The starting design is an 87-residue helical minibinder, modelled against a bacterial DUF5666 domain-containing protein.

Starting design: SAEEEALRRLEELLREDLPPPMFYAELEDIIDEVLYGAVSFKAAVEFIRELDEFLLRDGGRMSKREVVRAAFRRFRDFIREYRRRNQ

Target: MQRLTLFAAGLVLSTGALAHHGWSEYQSDKPLDLSGTIEQAGYEQPHGFVRLKTADNKTWLVVLAPPSRMESRGLAREMLKPGQRATVHGYPHRSKSDELRAENITIEGKKTELR

Co-folded model of the target and the binder:
């Protein structure tokens, strides 16, 4: 009775050089506030994210925290849903005009610190 | 190994010129990423919560090098204990 079924995980993807959304890529001296509607969300490694559509019809990629930090800070997976309104305080990317990394995010009046 | 990757990335962090708030956030990013796949999600959440508390309590009184050394030791001990319990 020792039939261990091992699934070979998708071998395609393990790169030690995954693109990091490191804090050095963002303009920490130029904070920005965005408000909008979540069009897409991910609660995943290396960082969670939302695609946030703002009133000017621009969609921002908002980089959040890794899932374990989000969970420990009280931002549960089910809080990140398309259709939810969110406010984000964060820092724009140095070279990508539609990307921001969040210091905090507010959903349904609950502010979560992500830094 | 997760320990070797963590040490390598934490050493790289020390060479960056990040303001203290961003330095602590990046340190946690590194630790989060190396915990991924190495421990259960519940264990990762538990360790990150403890690391947050350590950084809030003690980080401001330590140099960046001292913070990295302490964080790595905590991470290493946690990983070794986790593996021992799950062998």
């Amino acid at each position: 009775m020792q039939r261990l079924t091992l699934f070979a995980a998708g071998l395609v993807l393990s790169t030690g050089a995954l693109a990091h959304h490191g804090w050095s890529e963002y303009q920490s001296d130029k904070p920005l506030d965005l408000s909008g509607t979540i069009e897409q969300a991910g609660y995943e490694q290396p960082h969670g994210f939302v695609r946030l559509k703002t009133a000017d019809n621009k969609t921002w990629l908002v980089v959040l925290a890794p899932p374990s930090r989000m969970e420990s800070r009280g931002l549960a997976r089910e809080m990140l849903k398309p259709g939810q309104r969110a406010t984000v305080h964060g820092y724009p990317h140095r070279s990508k005009s539609d990307e921001l990394r969040a210091e905090n995010i507010t959903i349904e009046g609950k502010k979560t610190e992500l830094r | 190994s997760a320990e070797e990757e963590a040490l390598r990335r934490l050493e790289e962090l020390l060479r960056e010129d990040l303001p203290p708030p961003m330095f602590y956030a990046e340190l946690e990013d590194i630790i989060d990423e190396v915990l991924y796949g190495a421990v259960s999600f519940k264990a990762a959440v538990e360790f990150i919560r403890e690391l947050d508390e350590f950084l809030l309590r003690d980080g401001g009184r330590m140099s960046k090098r001292e913070v990295v050394r302490a964080a790595f030791r905590r991470f290493r001990d946690f990983i070794r204990e986790y593996r021992r319990r799950n062998q």

The binder's second helix lies across the target's Trp23 and presents Glu28, Asp29 and Asp32 to the target's Arg69, with further salt bridges to Arg73 and Arg101. Its third helix covers the target's Pro67 to Arg73. All structures here are computer models, and every effect on binding is predicted from them, not measured. Each design is compared with the reference, the best design up to that point.

The first design carries A25E/F41T, and the predicted outcome is a decline in binding. Glu25 adds a hydrogen bond to the target's Trp23 and salt bridges to Arg69, Arg101 and Arg115. However, Thr41 gives up the phenylalanine's packing on the target's Pro67, Ser68 and Glu71, and the binder's Leu18 and Glu26 also lose contacts. Either mutation could be responsible, and neither is kept.

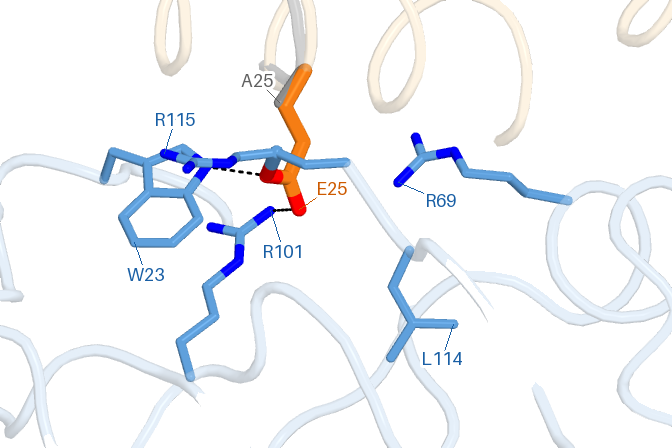
A25E near the target's Trp23, Arg69, Arg101 and Arg115, with the old side chain gray, the new one orange and target residues blue. Only one of the repeated predictions is pictured each time, with dashes for its possible hydrogen bonds; the discussion ignores those that don't recur across predictions.

With R15K, the binder likely ranks above the reference. Neither arginine nor lysine at this first-helix position touches the target consistently, so the contacts do not explain the gain. This design becomes the reference.

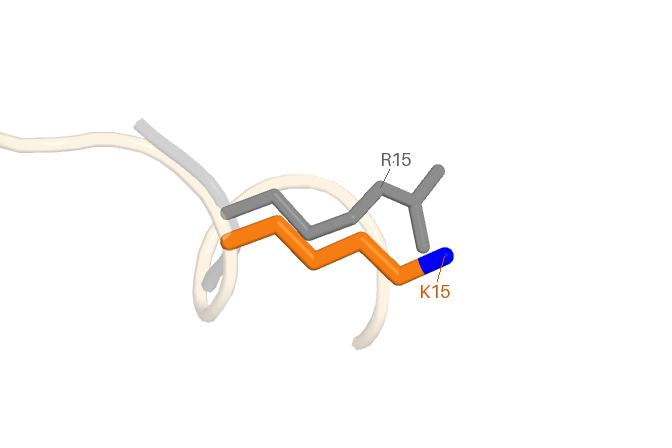
R15K, with no target residue close enough to draw.

Given E33Q/D52Q, the design is expected to fall far short of the reference. Gln33 rests on the target's Pro46 as glutamate did, while Gln52 trades a salt bridge with the target's Arg73 for a hydrogen bond and packing. Removing two negative charges opposite an arginine-rich surface may be the cost, but their effects cannot be separated.

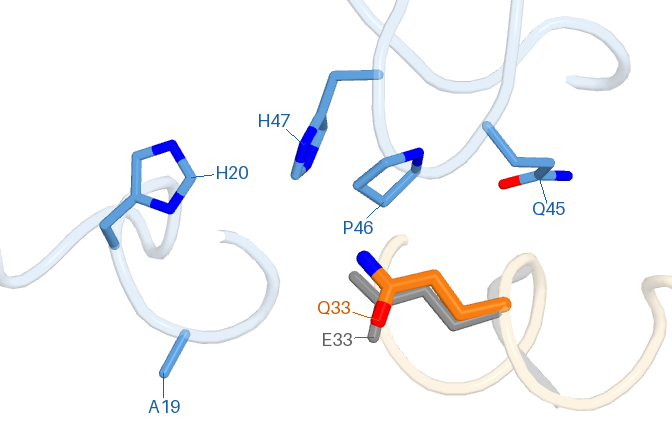
E33Q beside the target's His20, Gln45, Pro46 and His47.

For A25S, the prediction is improved binding. Serine keeps alanine's packing on the target's Trp23 and Arg115 and adds hydrogen bonds to Trp23 and Arg69. The binder's Leu18, Pro21 and Asp32 gain contacts too. A small hydroxyl seems to find polar partners here without crowding them, and Ser25 joins the reference.

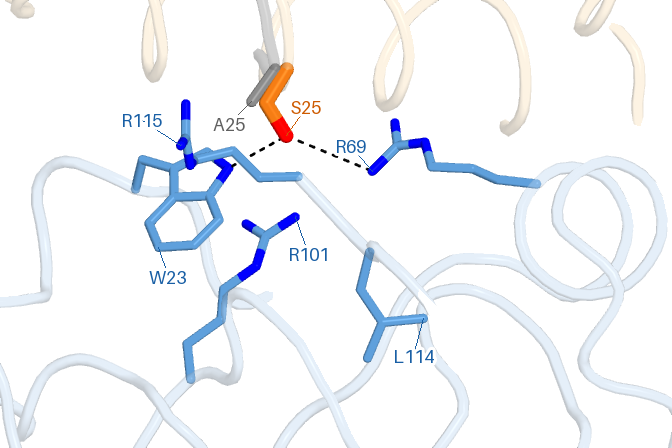
A25S among the target's Trp23, Arg69, Arg101 and Arg115.

S25W is predicted to be strongly detrimental. Tryptophan reaches the target's Tyr91 and Glu103 but forfeits serine's hydrogen bonds, and the binder's Leu18, Pro21 and Met22 each lose a packing contact. The large ring probably keeps this end of the helix from settling. Ser25 stays.

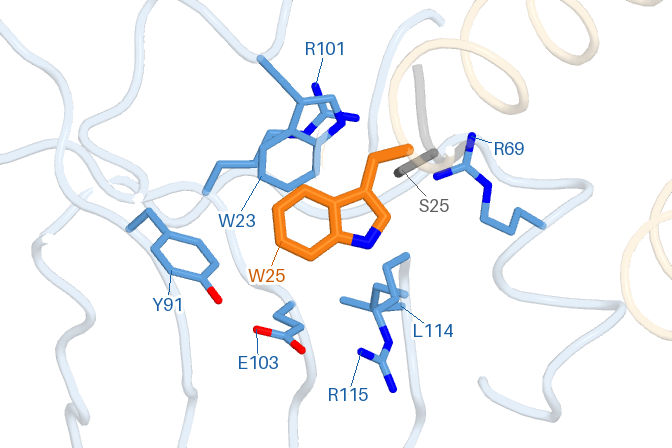
S25W with the target's Trp23, Tyr91, Glu103 and Arg115.

Introducing D32Y brings a large decline in computed binding. Aspartate hydrogen-bonds to the target's Gln45 and Ser68, whereas tyrosine only lies against them and against Pro66 and Pro67. Broader packing apparently does not replace a carboxylate at this polar site.

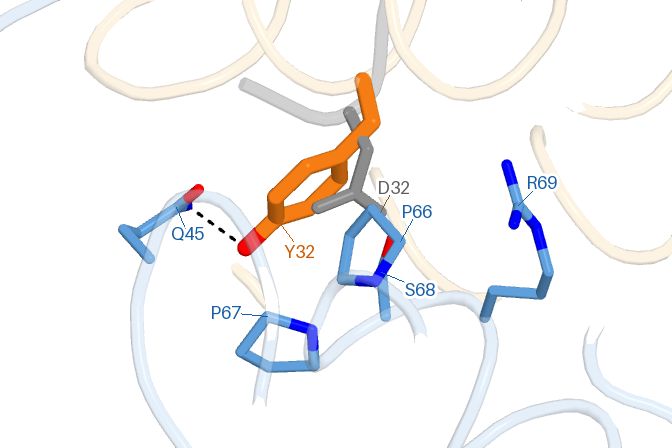
D32Y against the target's Gln45, Pro66, Pro67 and Ser68.

With M22F/E33A, the binder likely outranks the reference. Phe22 meets the same target residues as methionine: Trp23, Ser28, Tyr91 and Arg115. A rigid aromatic ring may fit that patch better, while Ala33 removes a glutamate that by now only grazes the target. Neither mutation can be credited alone, and both are carried forward.

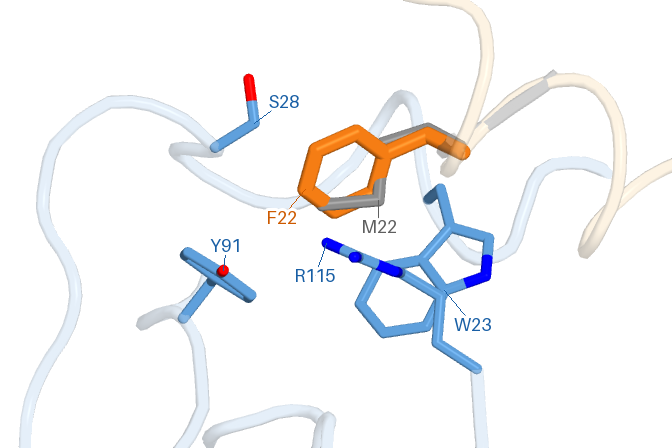
M22F among the target's Trp23, Ser28, Tyr91 and Arg115.

Given E26D, the design is expected to roughly equal the reference. The shorter acid keeps the hydrogen bond to the backbone of the target's Trp23 and gains a salt bridge to Arg101, while the binder's Pro21 loses touch with Arg115. Either acid seems to serve, and Glu26 remains.

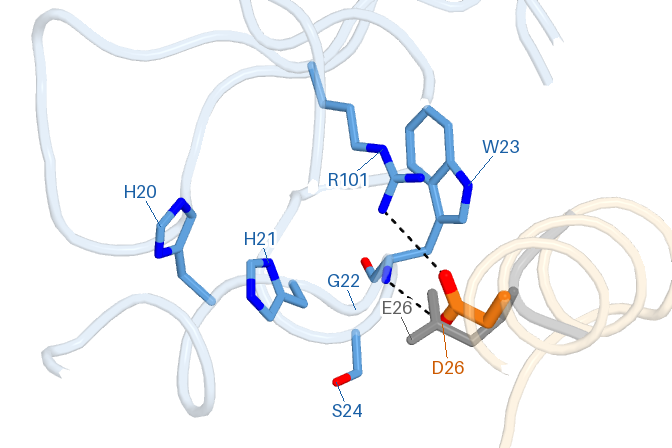
E26D near the target's Gly22, Trp23 and Arg101.

The prediction for F22Y/V45P is much weaker binding. Tyr22 loses the contact with the target's Tyr91. Pro45 keeps only Ser68 of valine's partners, dropping Glu71 and Ser72, and the binder's Phe41 comes off the target entirely. Proline lacks the backbone NH that a helix needs and may distort the third helix, though Tyr22 could share the blame.

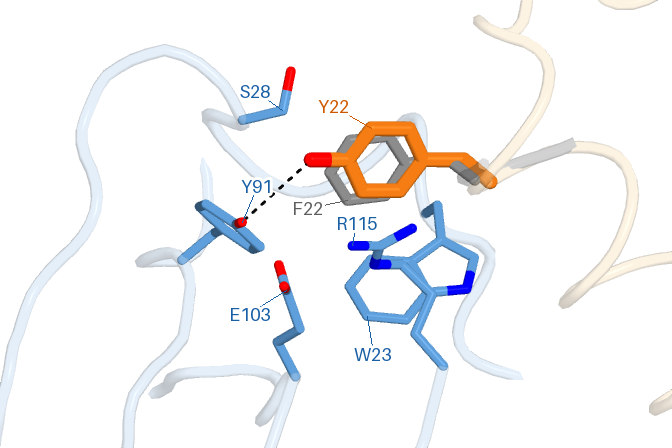
F22Y with the target's Trp23, Ser28, Tyr91 and Arg115.

D29N is predicted to be detrimental. Aspartate bridges the target's Arg69 and Arg101, hydrogen-bonds to His47 and touches Pro66, but asparagine manages only a hydrogen bond to Arg69. Since the two are nearly the same shape, the charge is probably what matters.

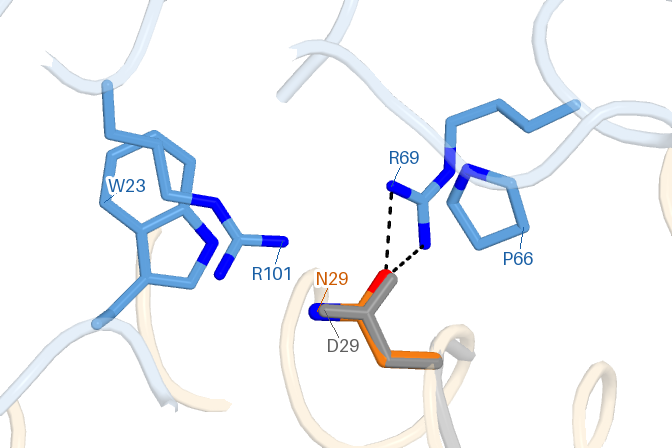
D29N near the target's Arg69 and Arg101, with the old binder laid onto the new pose.

The mutation F41L leaves computed binding about the same. Leucine still covers the target's Pro67 and Ser68, although it misses Glu71 and the binder's Ile48 loses contact with Arg69. A sizeable nonpolar side chain appears sufficient, aromatic or not. The reference keeps Phe41.

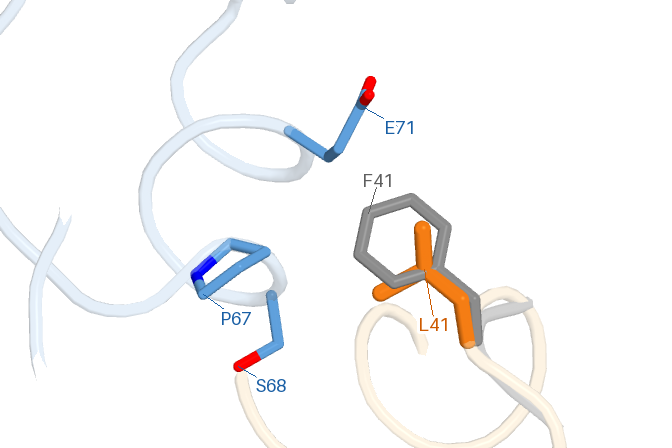
F41L at the target's Pro67, Ser68 and Glu71, with the old binder laid onto the new pose.

With D32E/A44L, the design likely ranks above the reference. The longer Glu32 gives up the hydrogen bond to the target's Gln45 but keeps the one to Ser68, and it engages Arg69 through both a salt bridge and a bond to its backbone. Leu44 packs on Ser68, which alanine hardly reaches, and the binder's Glu28 gains a salt bridge to Arg73. Both mutations plausibly help, and they enter the reference together.

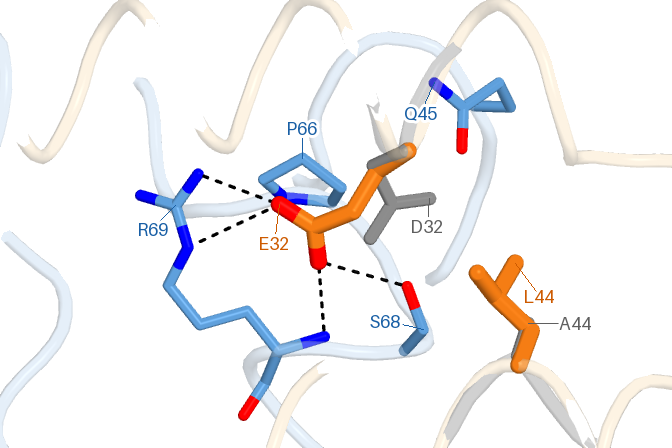
D32E/A44L around the target's Pro66, Ser68 and Arg69.

Given D52I, the binder is expected to fall well below the reference. Aspartate pairs with the target's Arg73, while isoleucine finds no lasting partner. The binder's Pro21 and Glu32 each lose a contact as well. Leaving Arg73 with nothing from this position may loosen the wider interface.

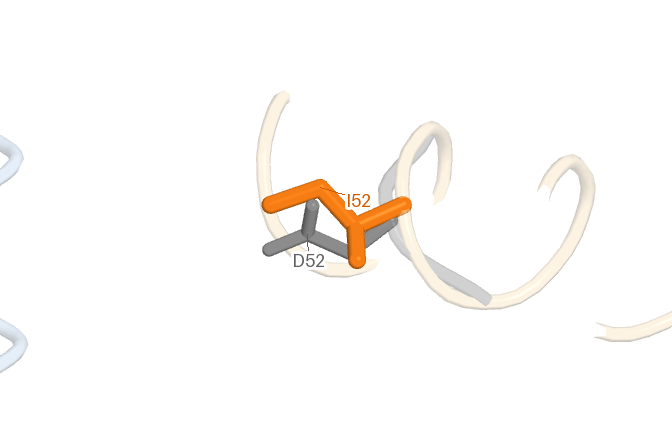
D52I, with the old binder laid onto the new pose and no target residue close enough to draw.

For F41Y, the prediction is weakened binding. Tyrosine retains the packing on the target's Pro67, Ser68 and Glu71 and even adds a hydrogen bond to the Pro67 backbone. The contacts do not account for the decline, though the hydroxyl may cost more to strip of water than its bond returns.

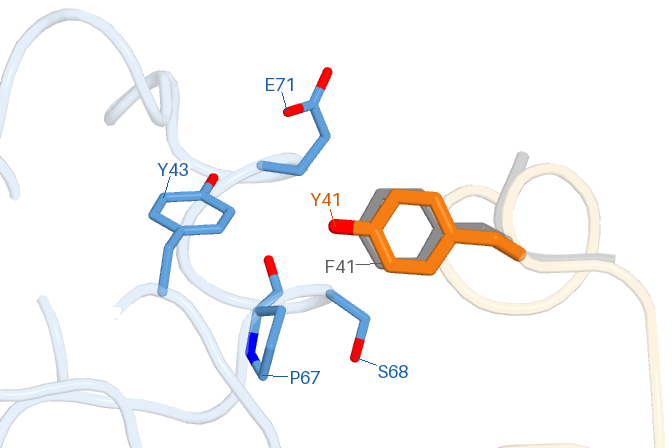
F41Y against the target's Pro67, Ser68 and Glu71.

E32Y is predicted to be highly detrimental. Glutamate ties together the target's Pro66, Ser68 and Arg69, and with tyrosine the model cannot place the binder reliably. There are no trustworthy new contacts to read, but the result agrees with D32Y in favoring an acid here.

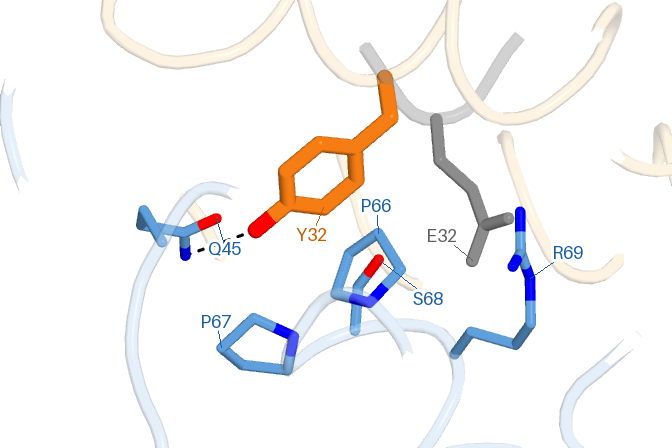
E32Y near the target's Pro66, Ser68 and Arg69.

Introducing R9T gives a steep decline in computed binding. The binder's Arg9, in the first helix, only brushes the target's His20, yet the threonine design has no dependable pose. So faint a contact does not explain this. Threonine is a poorer helix former and might unsettle the binder's own fold.

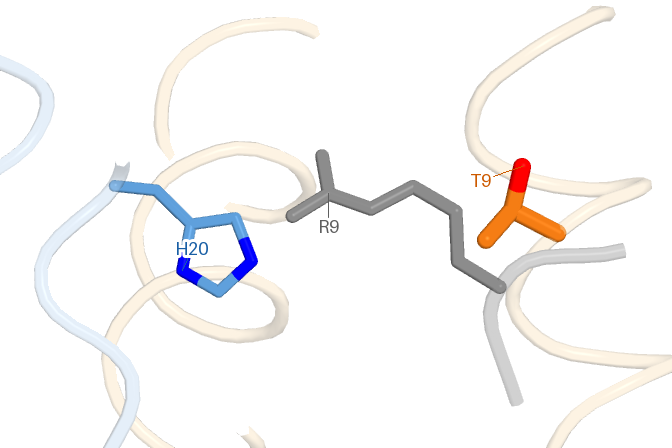
R9T near the target's His20, with the variant laid onto the earlier design's pose.

With E26K/E28Q, the binder likely ranks far below the reference. Lys26 loses glutamate's contacts with the target's Gly22 and the Trp23 backbone, and Gln28 only skims Arg69 and Arg73, where Glu28 forms salt bridges. The pose shifts, and the binder's Leu18 leaves Trp23 and Ser24. Making this face more positive probably suits the target's arginines poorly, though the mutations are not tested separately.

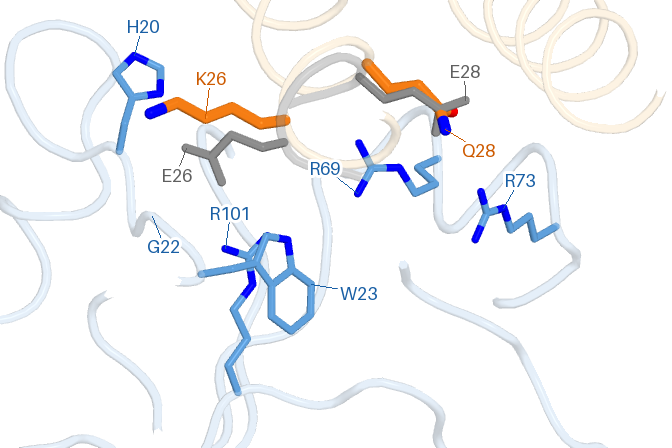
E26K/E28Q with the target's Gly22, Trp23, Arg69 and Arg73.

Given D52Y, the design is expected to bind about as well as the reference. Tyrosine packs on the target's Arg73 in place of the salt bridge, and the binder's Glu28 loses its pairing with Arg69. Aromatic rings can lie favorably against arginine, which may be why tyrosine is tolerated where isoleucine is not. Asp52 is retained.

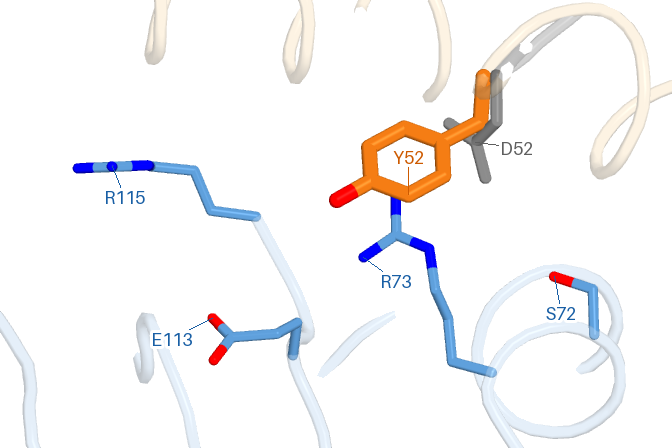
D52Y beside the target's Ser72 and Arg73.

The best design overall carries R15K/M22F/A25S/D32E/E33A/A44L. Its interface is modelled with confidence, and it is predicted to bind far better than the starting design.

Final design: SAEEEALRRLEELLKEDLPPPFFYSELEDIIEAVLYGAVSFKALVEFIRELDEFLLRDGGRMSKREVVRAAFRRFRDFIREYRRRNQ

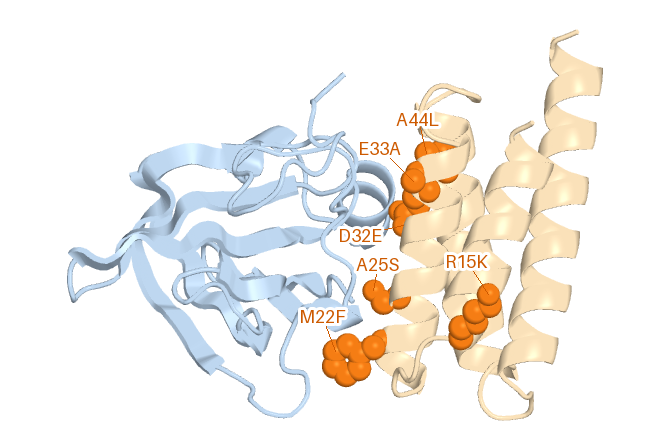
The final complex, with the target pale blue, the binder pale orange and side chains that differ from the start as orange spheres.

On this target, the predictions favor an acidic helix facing Arg69, Arg73 and Arg101, with packing on either side. The clearest evidence is for a carboxylate at binder positions 29 and 32. Glu28 is supported only by a paired mutation, and position 26 accepts either acid. Position 52 does best with a side chain that engages Arg73, whether aspartate or tyrosine.

Against the target's Trp23 and Arg115, the models favor a small hydrogen-bonding serine at binder position 25, alongside Phe22, whose gain is shared with E33A. Over the target's Pro67 to Ser72, they favor nonpolar side chains: phenylalanine or leucine at 41, with Leu44 and Val45. They disfavor tryptophan at 25, tyrosine at 32 or 41, isoleucine at 52, stripping charge from the second helix's acidic face and, probably, proline in the third helix. The first helix also needs care despite its scant contact, since the predictions favor keeping Arg9 and using lysine at 15.